# Designing a minibinder for a DUF3558 domain protein from Catellatospora

## The starting design and how it sits

The starting design is a 77-residue minibinder: a flexible, acidic N-terminal tail, one short strand, a long helix (helix 1) and a second helix (helix 2). Its target is a DUF3558 domain-containing protein from Catellatospora, and the sequence used may be one domain of it. Every structure and every binding outcome described here is computed, not measured.

Target sequence: MRTRLLALMAGGTLLAGCAGPGAAAHEQPPPPVTTPSPPVLSGACLLLDFPRIEQHLGAKLSISGAAVHQKTNTCVARPTDADLPELSISVTPSKADVAVFKDAMLPDGAKAVTGLGRVAYQQTRPAAKGRGPYVEVGWLAGNARLLVLKVTLPVGGDAGALAPEAVELAKEIDRAGV

Starting binder sequence: MEDELDDDDDKSRLDFTGVPNTEQVEKLFESIVKSVLKESPIALELEGKKTEEVDSEDLLKVMLKEFKKWLKRYKKQ

Modelled complex:
């Protein structure tokens, strides 16, 4: 195992290097060229990991906005140079149980999703009036929170083909906890 | 009545990240308002409240107030 206490603060001989580096060394790599702008904070945007979203959905998102209104935390994210694709997630404290969730939340035609929270659904909706199609994943998490993830595609997108990946993204979000 | 309306916590808040200019902020703001308008009635129904408690005009006023506050902070930098 290593135990390096700076005992080599001198570092060995060939390292007179300590002295050398003091003079020559600013060869450190520059700061990362791409400074990730972490979502600045509001709870719902902390749930969004842009690399993971790109991995699951193929969407390269770069800007986001967060809102809190009446205890619902919402984040919306999308590319800098286009209105779509757009991803949103909302998180609301909820005392609903599974039965209330099924009665109040399940849209006609929604499909049950297993392995996500206490109860979950997905639904796709077609494009309408200049808005692309979308997939929605809603679930009741184990710690009294209602979450709704929605991904809206450009016109011509295939929300049905995206739905399994949106569900997997939702599962990752639920496991990370918030 | 206590009236407090908590002026210091749980107020509406708004913030933006990664935006290069105010035009992109405005577009995000519109998207956020639409998302909140859609999701708030669902959350209220799950709590057994009537959906008329989510008045889109009132929501828009609150969100615009937060947007102006954010713009002041942004321009101050």
């Amino acid at each position: 195992m290593r135990t390096r206490l700076l005992a080599l603060m001198a570092g060995g001989t060939l390292l007179a290097g300590c002295a050398g580096p003091g003079a020559a060394a600013h060869e450190q790599p520059p700061p990362p060229v791409t400074t990730p702008s972490p979502p600045v904070l509001s709870g719902a945007c902390l749930l969004l990991d842009f690399p993971r979203i790109e991995q699951h959905l193929g969407a390269k998102l770069s800007i986001s906005g967060a809102a809190v209104h009446q205890k619902t935390n919402t984040c919306v994210a999308r590319p800098t140079d286009a209105d779509l694709p757009e991803l949103s997630i909302s998180v609301t404290p909820s005392k609903a149980d599974v039965a209330v969730f099924k009665d109040a939340m399940l849209p006609d035609g929604a499909k049950a999703v297993t392995g996500l929270g206490r109860v979950a659904y997905q639904q796709t909706r077609p494009a309408a009036k200049g808005r692309g199609p979308y997939v929605e994943v809603g679930w009741l998490a184990g710690n009294a929170r209602l979450l709704v993830l929605k991904v809206t595609l450009p016109v011509g997108g295939d929300a049905g083909a995206l739905a399994p990946e949106a569900v997997e993204l939702a599962k990752e979000i639920d496991r990370a906890g918030v | 009545m206590e009236d407090e309306l908590d002026d210091d916590d749980d107020k509406s808040r708004l913030d933006f990240t990664g935006v290069p200019n105010t035009e992109q902020v405005e577009k995000l703001f519109e998207s956020i308002v639409k998302s909140v308008l859609k999701e708030s009635p669902i959350a209220l129904e799950l709590e057994g409240k009537k959906t008329e408690e989510v008045d889109s005009e009132d929501l828009l006023k609150v969100m615009l107030k937060e947007f102006k506050k954010w713009l002041k902070r942004y321009k101050k930098q």

In the model, the binder's strand, R13 to T17, lines up beside the target's strand S64 to V68 and joins it through backbone hydrogen bonds. The side chains of L14 and F16 rest on the target's A67 and G65. Helix 1 then crosses the target's sheet. Near its start, L28 and I32 cover a greasy patch that includes the target's I63 and V76. Near its end, L46 nestles among the target's A96, V100, M105 and L146. Charged and polar residues line the route: S31 bonds to the target's R78 and E86, and K38 pairs with its E136. Helix 2 adds little, mainly L59 against the target's H69.

Each mutant below is compared with the parent, the best design up to that point.

## D15H and I32V

In the parent, D15 on the strand packs against the target's L41 and shares a backbone hydrogen bond with A66. I32, on helix 1, covers the target's G65 and V76. The mutant ranks level with the parent, which stays in place. H15 keeps the backbone bond but loses the L41 packing, while V32 covers the same two residues as before. Valine is nearly as greasy as isoleucine, which probably explains why that contact survives. The whole pose shifts, so smaller differences are hard to read.

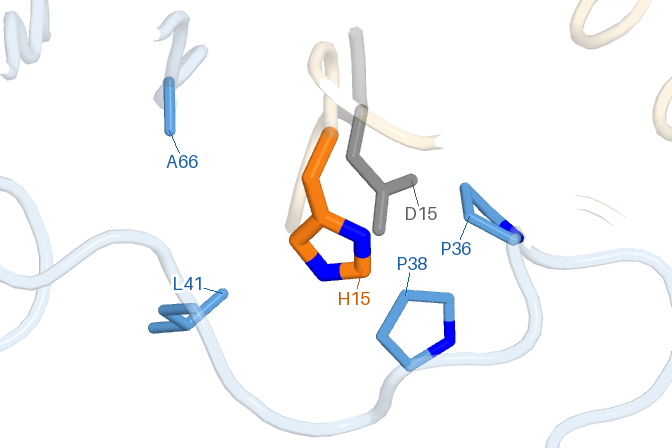
D15H, with the old binder laid onto the new pose: old side chain gray, new one orange, and the target's P36, P38, L41 and A66 blue. Each close-up shows one of several predicted models, with close polar atoms joined by dashes; the text follows the consensus of the predictions, so the two can differ.

## D15Y and K27A

D15 comes up again, with the same contacts to the target's L41 and A66. K27, early in helix 1, offers a backbone hydrogen bond to the target's R78. This mutant ranks lower, and the parent is kept. Y15 actually gains contacts, packing on the target's L41, S42 and A66 and bonding to the backbone of S42. A27 only grazes R78, and the binder's V19 and P20 lose their hold on the target's I63 and T80. Those losses may outweigh the tyrosine's gains, but the two edits cannot be separated.

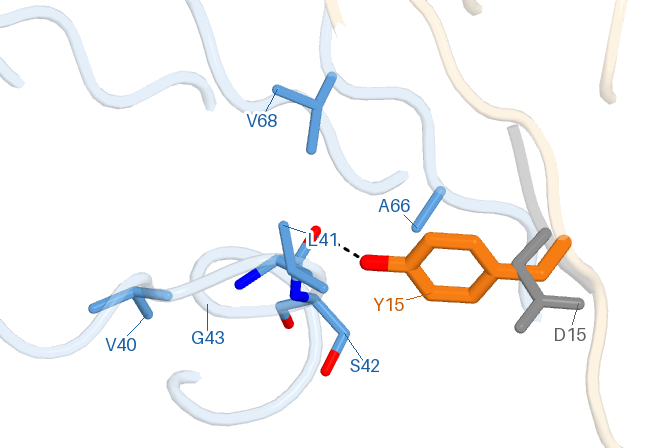
D15Y beside the target's V40, L41, S42, G43, A66 and V68.

## P20A and E47Y

P20, in the loop after the strand, packs on the target's T80. E47, near the end of helix 1, packs on and bonds to the target's S94, and its side chain also bonds to the backbone of K95. The mutant is expected to bind about as well as the parent, so nothing is carried forward. A20 has no lasting contact, and Y47 leaves the polar spot to pack on the target's A104. An aromatic ring can trade hydrogen bonds for greasy contact, which would fit an even result.

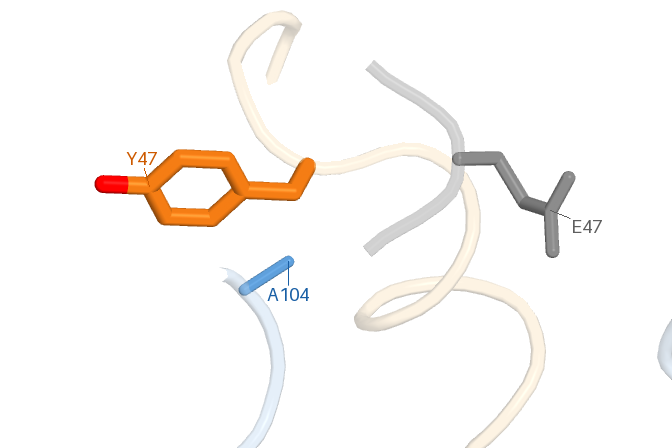
E47Y near the target's A104, with the old binder laid onto the new pose.

## K11G

K11 sits in the loop just before the strand and only brushes the target's V68. Removing its side chain makes no real difference to the ranking, and the parent stays. G11 brushes V68 just as lightly. Hydrogen bonds to the target's R78 are reshuffled, with Q24 gaining them as K27 and S31 lose theirs. A side chain that did so little probably had little to lose.

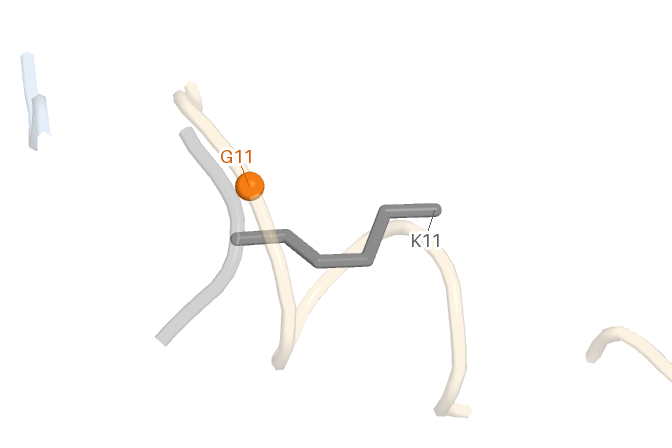
K11G, where no target residue lies close enough to be drawn.

## S12T, D15E and E39Q

S12 hydrogen-bonds to the target's H69, and D15 has its usual contacts with L41 and A66. E39, midway along helix 1, packs on the target's V148 but lies close to E136, another negative charge. This mutant is a better predicted binder, and all three edits pass into the new parent. T12 and E15 repeat the contacts of the residues they replace. Q39 still packs on V148, now without a charge facing E136. Relief of that repulsion is a plausible reason, though the three edits came together and none can claim the credit.

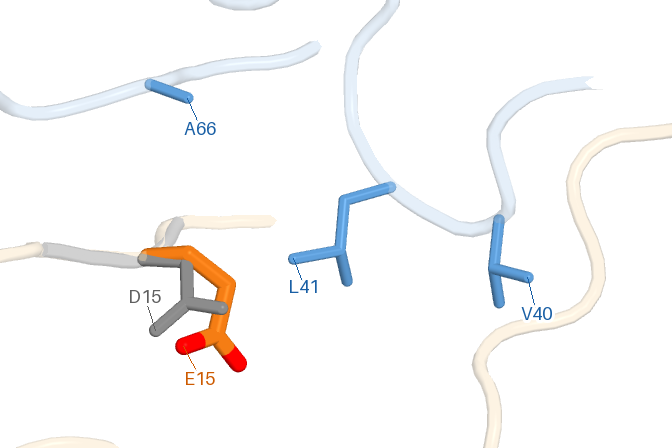
D15E on the binder's strand, with the target's V40, L41 and A66.

## K27W

In the new parent's model, K27 packs on the target's D83 and forms a salt bridge with it. With tryptophan here, the design is expected to be a weaker binder, and the parent remains. W27 keeps only a backbone hydrogen bond to the target's R78. Tryptophan carries no charge, so it cannot replace the salt bridge. As the only edit, this one answers for the result itself.

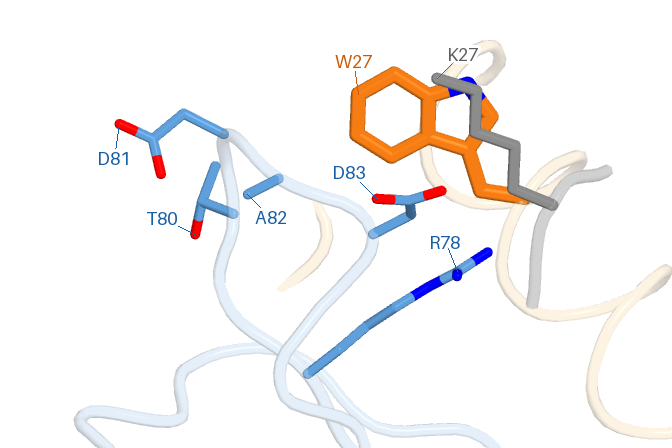
K27W beside the target's R78, T80, D81, A82 and D83.

## F16N and I32S

Both residues belong to the greasy part of the interface: F16 packs on the target's G65, and I32 on G65 and V76. The mutant ranks far lower, and the parent is unchanged. The model no longer places this binder with any confidence, so its new contacts cannot be interpreted. Two greasy side chains have become small polar ones, which probably strips away packing that helped hold the binder in place. The share of each edit is unknown.

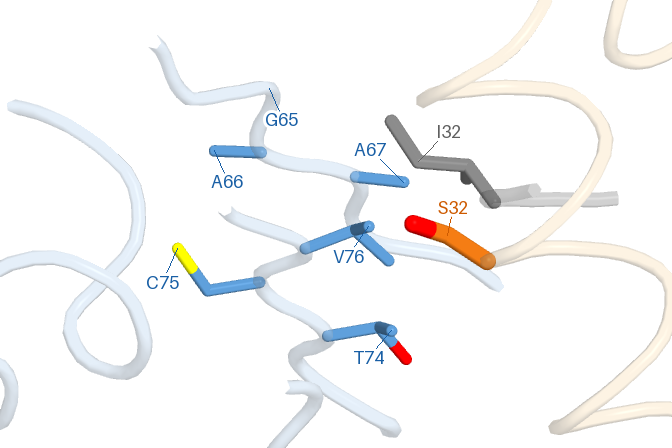
I32S, laid onto the earlier design's pose, with the target's G65, A66, A67, T74, C75 and V76.

## D7M

D7 lies in the N-terminal tail and has no lasting contact with the target. The ranking hardly moves, and the parent stays. M7 finds no partner on the target either. A greasy side chain can help only where it has something to pack against.

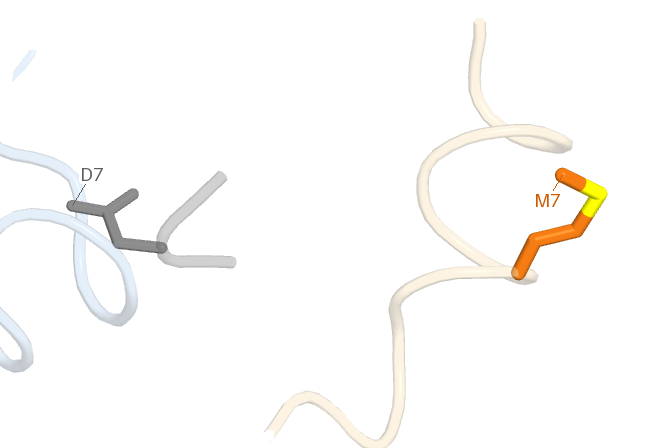
D7M, with the old binder laid onto the new pose and no target residue close enough to be drawn.

## V19A

V19, in the loop between strand and helix 1, packs on the target's I63. The trimmed version comes out roughly equal to the parent and is not adopted. A19 is too short to keep a steady contact, but the neighboring P20 moves from the target's T80 onto I63. That substitution of one greasy neighbor for another may cover the loss.

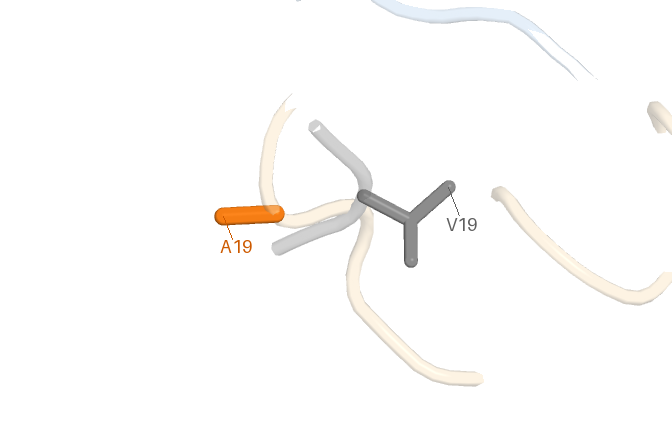
V19A, with the old binder laid onto the new pose and no target residue close enough to be drawn.

## S40I

S40, on helix 1, just grazes the target's H69. The mutant ranks higher, and I40 joins the parent. I40 itself makes only light contact, with the target's H69 and T72. Nearby, Q39 now packs on S90 and L46 on F101. A larger, greasier side chain probably suits this edge of the interface better than a small polar one, though the modest new contacts do not fully explain the gain. Since nothing else changed, the result belongs to this edit.

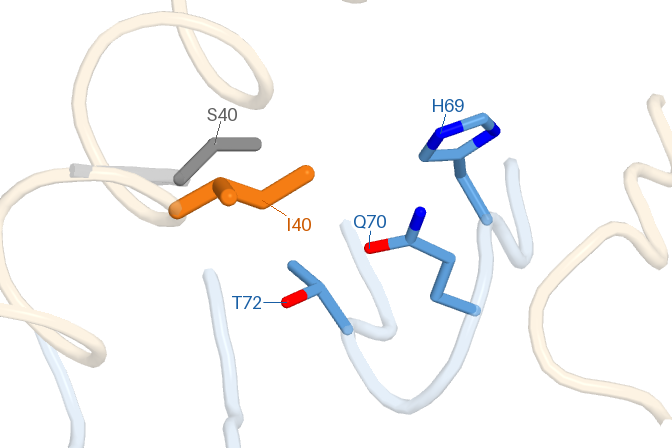
S40I near the target's H69, Q70 and T72, with the old binder laid onto the new pose.

## E15Q and F16H

Here two neighbors on the strand change. E15 holds its backbone hydrogen bond with the target's A66, and F16 packs on G65. The result is a far poorer predicted binder, and the parent holds. The pose shifts: Q15 now pairs with the target's S64 instead of A66, H16 packs on I63, and the contacts of T12, R13 and L14 with the target disappear. Histidine is more polar than phenylalanine and may anchor the strand less well, but E15Q changed at the same time.

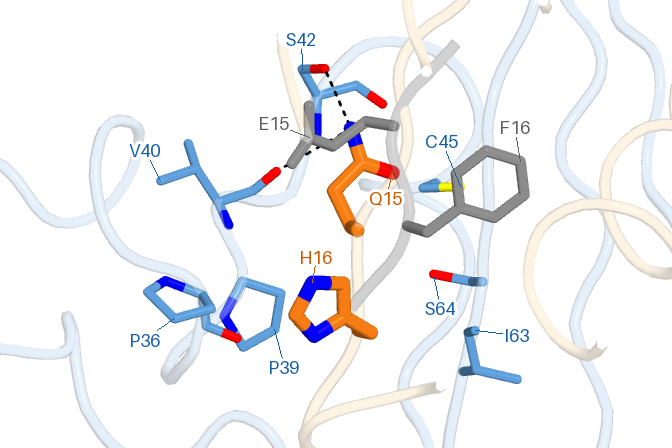
E15Q and F16H, with the old binder laid onto the new pose and the target's P36, P39, V40, S42, C45, I63 and S64.

## R13G and M63F

R13 meets the target's V68 through a backbone hydrogen bond, while M63 on helix 2 lightly touches A67 and H69. The mutant is predicted to bind about equally well, and the parent is retained. G13 keeps the backbone bond, as a residue with no side chain can. F63 packs more firmly on A67 and H69, yet that brings no visible benefit, and the contacts do not say why.

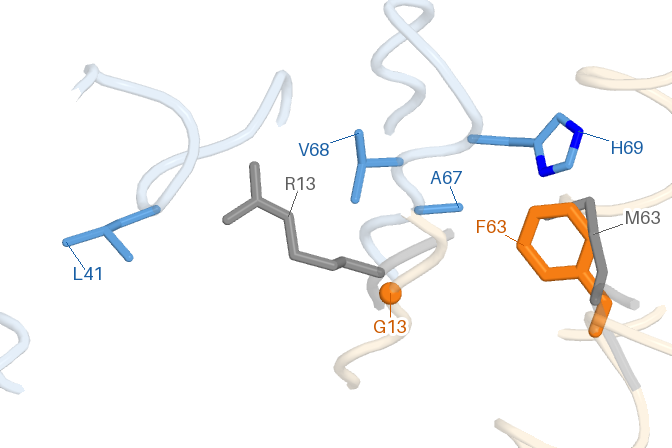
R13G and M63F, with the target's L41, A67, V68 and H69.

## K38R and L59I

In the current parent's model, K38 on helix 1 has no lasting contact, although the starting design showed it paired with the target's E136. L59, on helix 2, packs on H69. This mutant is expected to be a stronger binder, and both edits are carried forward. R38 forms a salt bridge with E136, and I59 still packs on H69. I42 also gains contact with the target's L146, and M63 with H69. Opposite charges at R38 and E136 offer a likely reason, but L59I may contribute too.

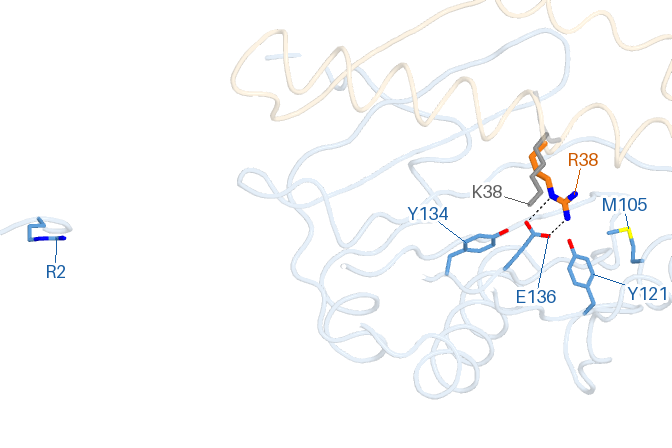
K38R, with the target's R2, M105, Y121, Y134 and E136.

## D7Q, D8S and Y74F

D7 and D8 are in the tail and Y74 is near the far end of helix 2, and none of them has a lasting contact with the target. The ranking is essentially unchanged, so the parent stays. The replacements do not reach the target either. Edits this far from the interface would be expected to matter little.

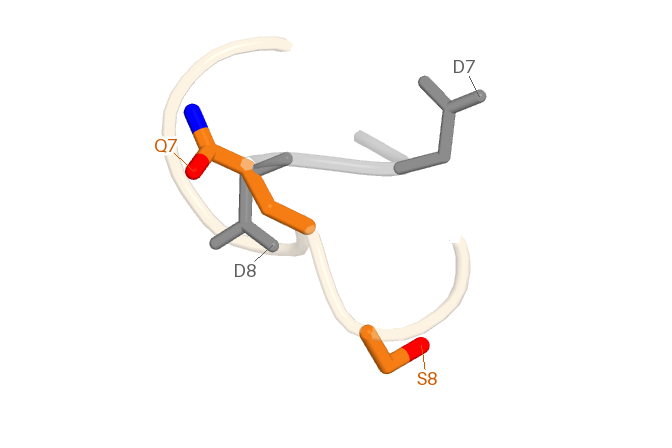
D7Q and D8S, with the old binder laid onto the new pose and no target residue close enough to be drawn.

## R13K

R13 is edited again, this time alone and to another positive residue. Its listed contact is still the backbone hydrogen bond with the target's V68. The mutant neither gains nor loses noticeably, and the parent is kept. K13 makes the same bond, which depends on the backbone rather than on the side chain.

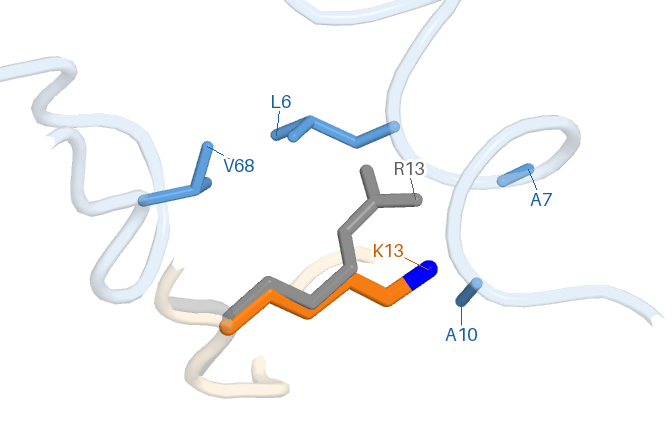
R13K near the target's L6, A7, A10 and V68, with the old binder laid onto the new pose.

## E15Q, K34R and Q39R

E15 packs on the target's L41 and pairs with A66. K34 lies near R131, a like charge. Q39 is busy: it packs on the target's T72, S90 and V148, and bonds to T92 and to the backbone of L146. The mutant ranks lower, and the parent stands. Q15 loses the L41 packing, and R34 has no lasting contact. R39 gains a salt bridge with E136 but gives up both of Q39's hydrogen bonds. That may be a poor trade, especially with R38 already pairing with E136, but three edits changed together.

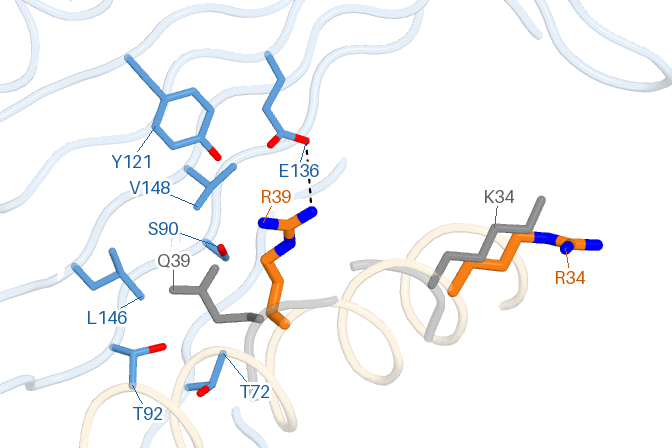
K34R and Q39R, with the target's T72, S90, T92, Y121, E136, L146 and V148.

## M1Q and D7Q

Both residues are in the tail, away from the target. The mutant comes out even with the parent, which is kept. Neither glutamine makes a lasting contact, so the interface has little reason to respond.

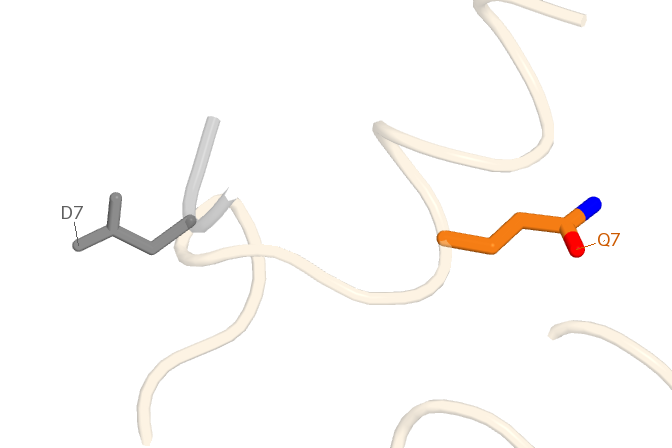
D7Q, with the old binder laid onto the new pose and no target residue close enough to be drawn.

## The final design

The best design overall is the parent left standing after K38R and L59I. It carries S12T, D15E, K38R, E39Q, S40I and L59I, ranks far higher than the starting design, and has a confidently predicted interface.

Final binder sequence: MEDELDDDDDKTRLEFTGVPNTEQVEKLFESIVKSVLRQIPIALELEGKKTEEVDSEDILKVMLKEFKKWLKRYKKQ

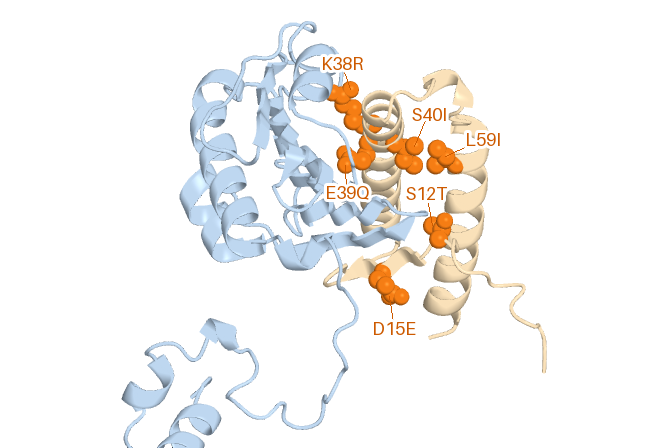
The whole final complex, with the target pale blue, the binder pale orange, and the side chains that differ from the start shown as orange spheres.

## What this target wants from a binder

The predictions favor a strand that pairs with the target's S64 to V68, backed by a helix that crosses its sheet. On the strand, position 16 appears to want a large greasy side chain: both mutants that replaced F16 with something more polar ranked far lower, though never with that edit alone. Position 13 is forgiving, since its backbone does the work. At 15, glutamate is the favored choice, but its evidence always comes mixed with other edits.

On helix 1, position 32 should stay greasy. Valine was tolerated there, while serine appeared only in a mutant that failed badly alongside F16N. Position 27 favors lysine, which can pair with the target's D83; tryptophan alone was worse. Position 40 favors isoleucine over serine, the clearest single gain. Around the target's E136, the predictions favor a positive residue at 38 and a neutral, hydrogen-bonding glutamine at 39, though both arrived with companions. L28 and L46 also cover greasy parts of the target, but neither was varied.

On helix 2, greasy residues at 59 and 63 suit the target's H69, with no clear preference among those tried. Edits in the tail changed little. The things to avoid are polar replacements in the greasy core, a negative charge facing E136, and the exchange of well-placed hydrogen bonds for one extra charge.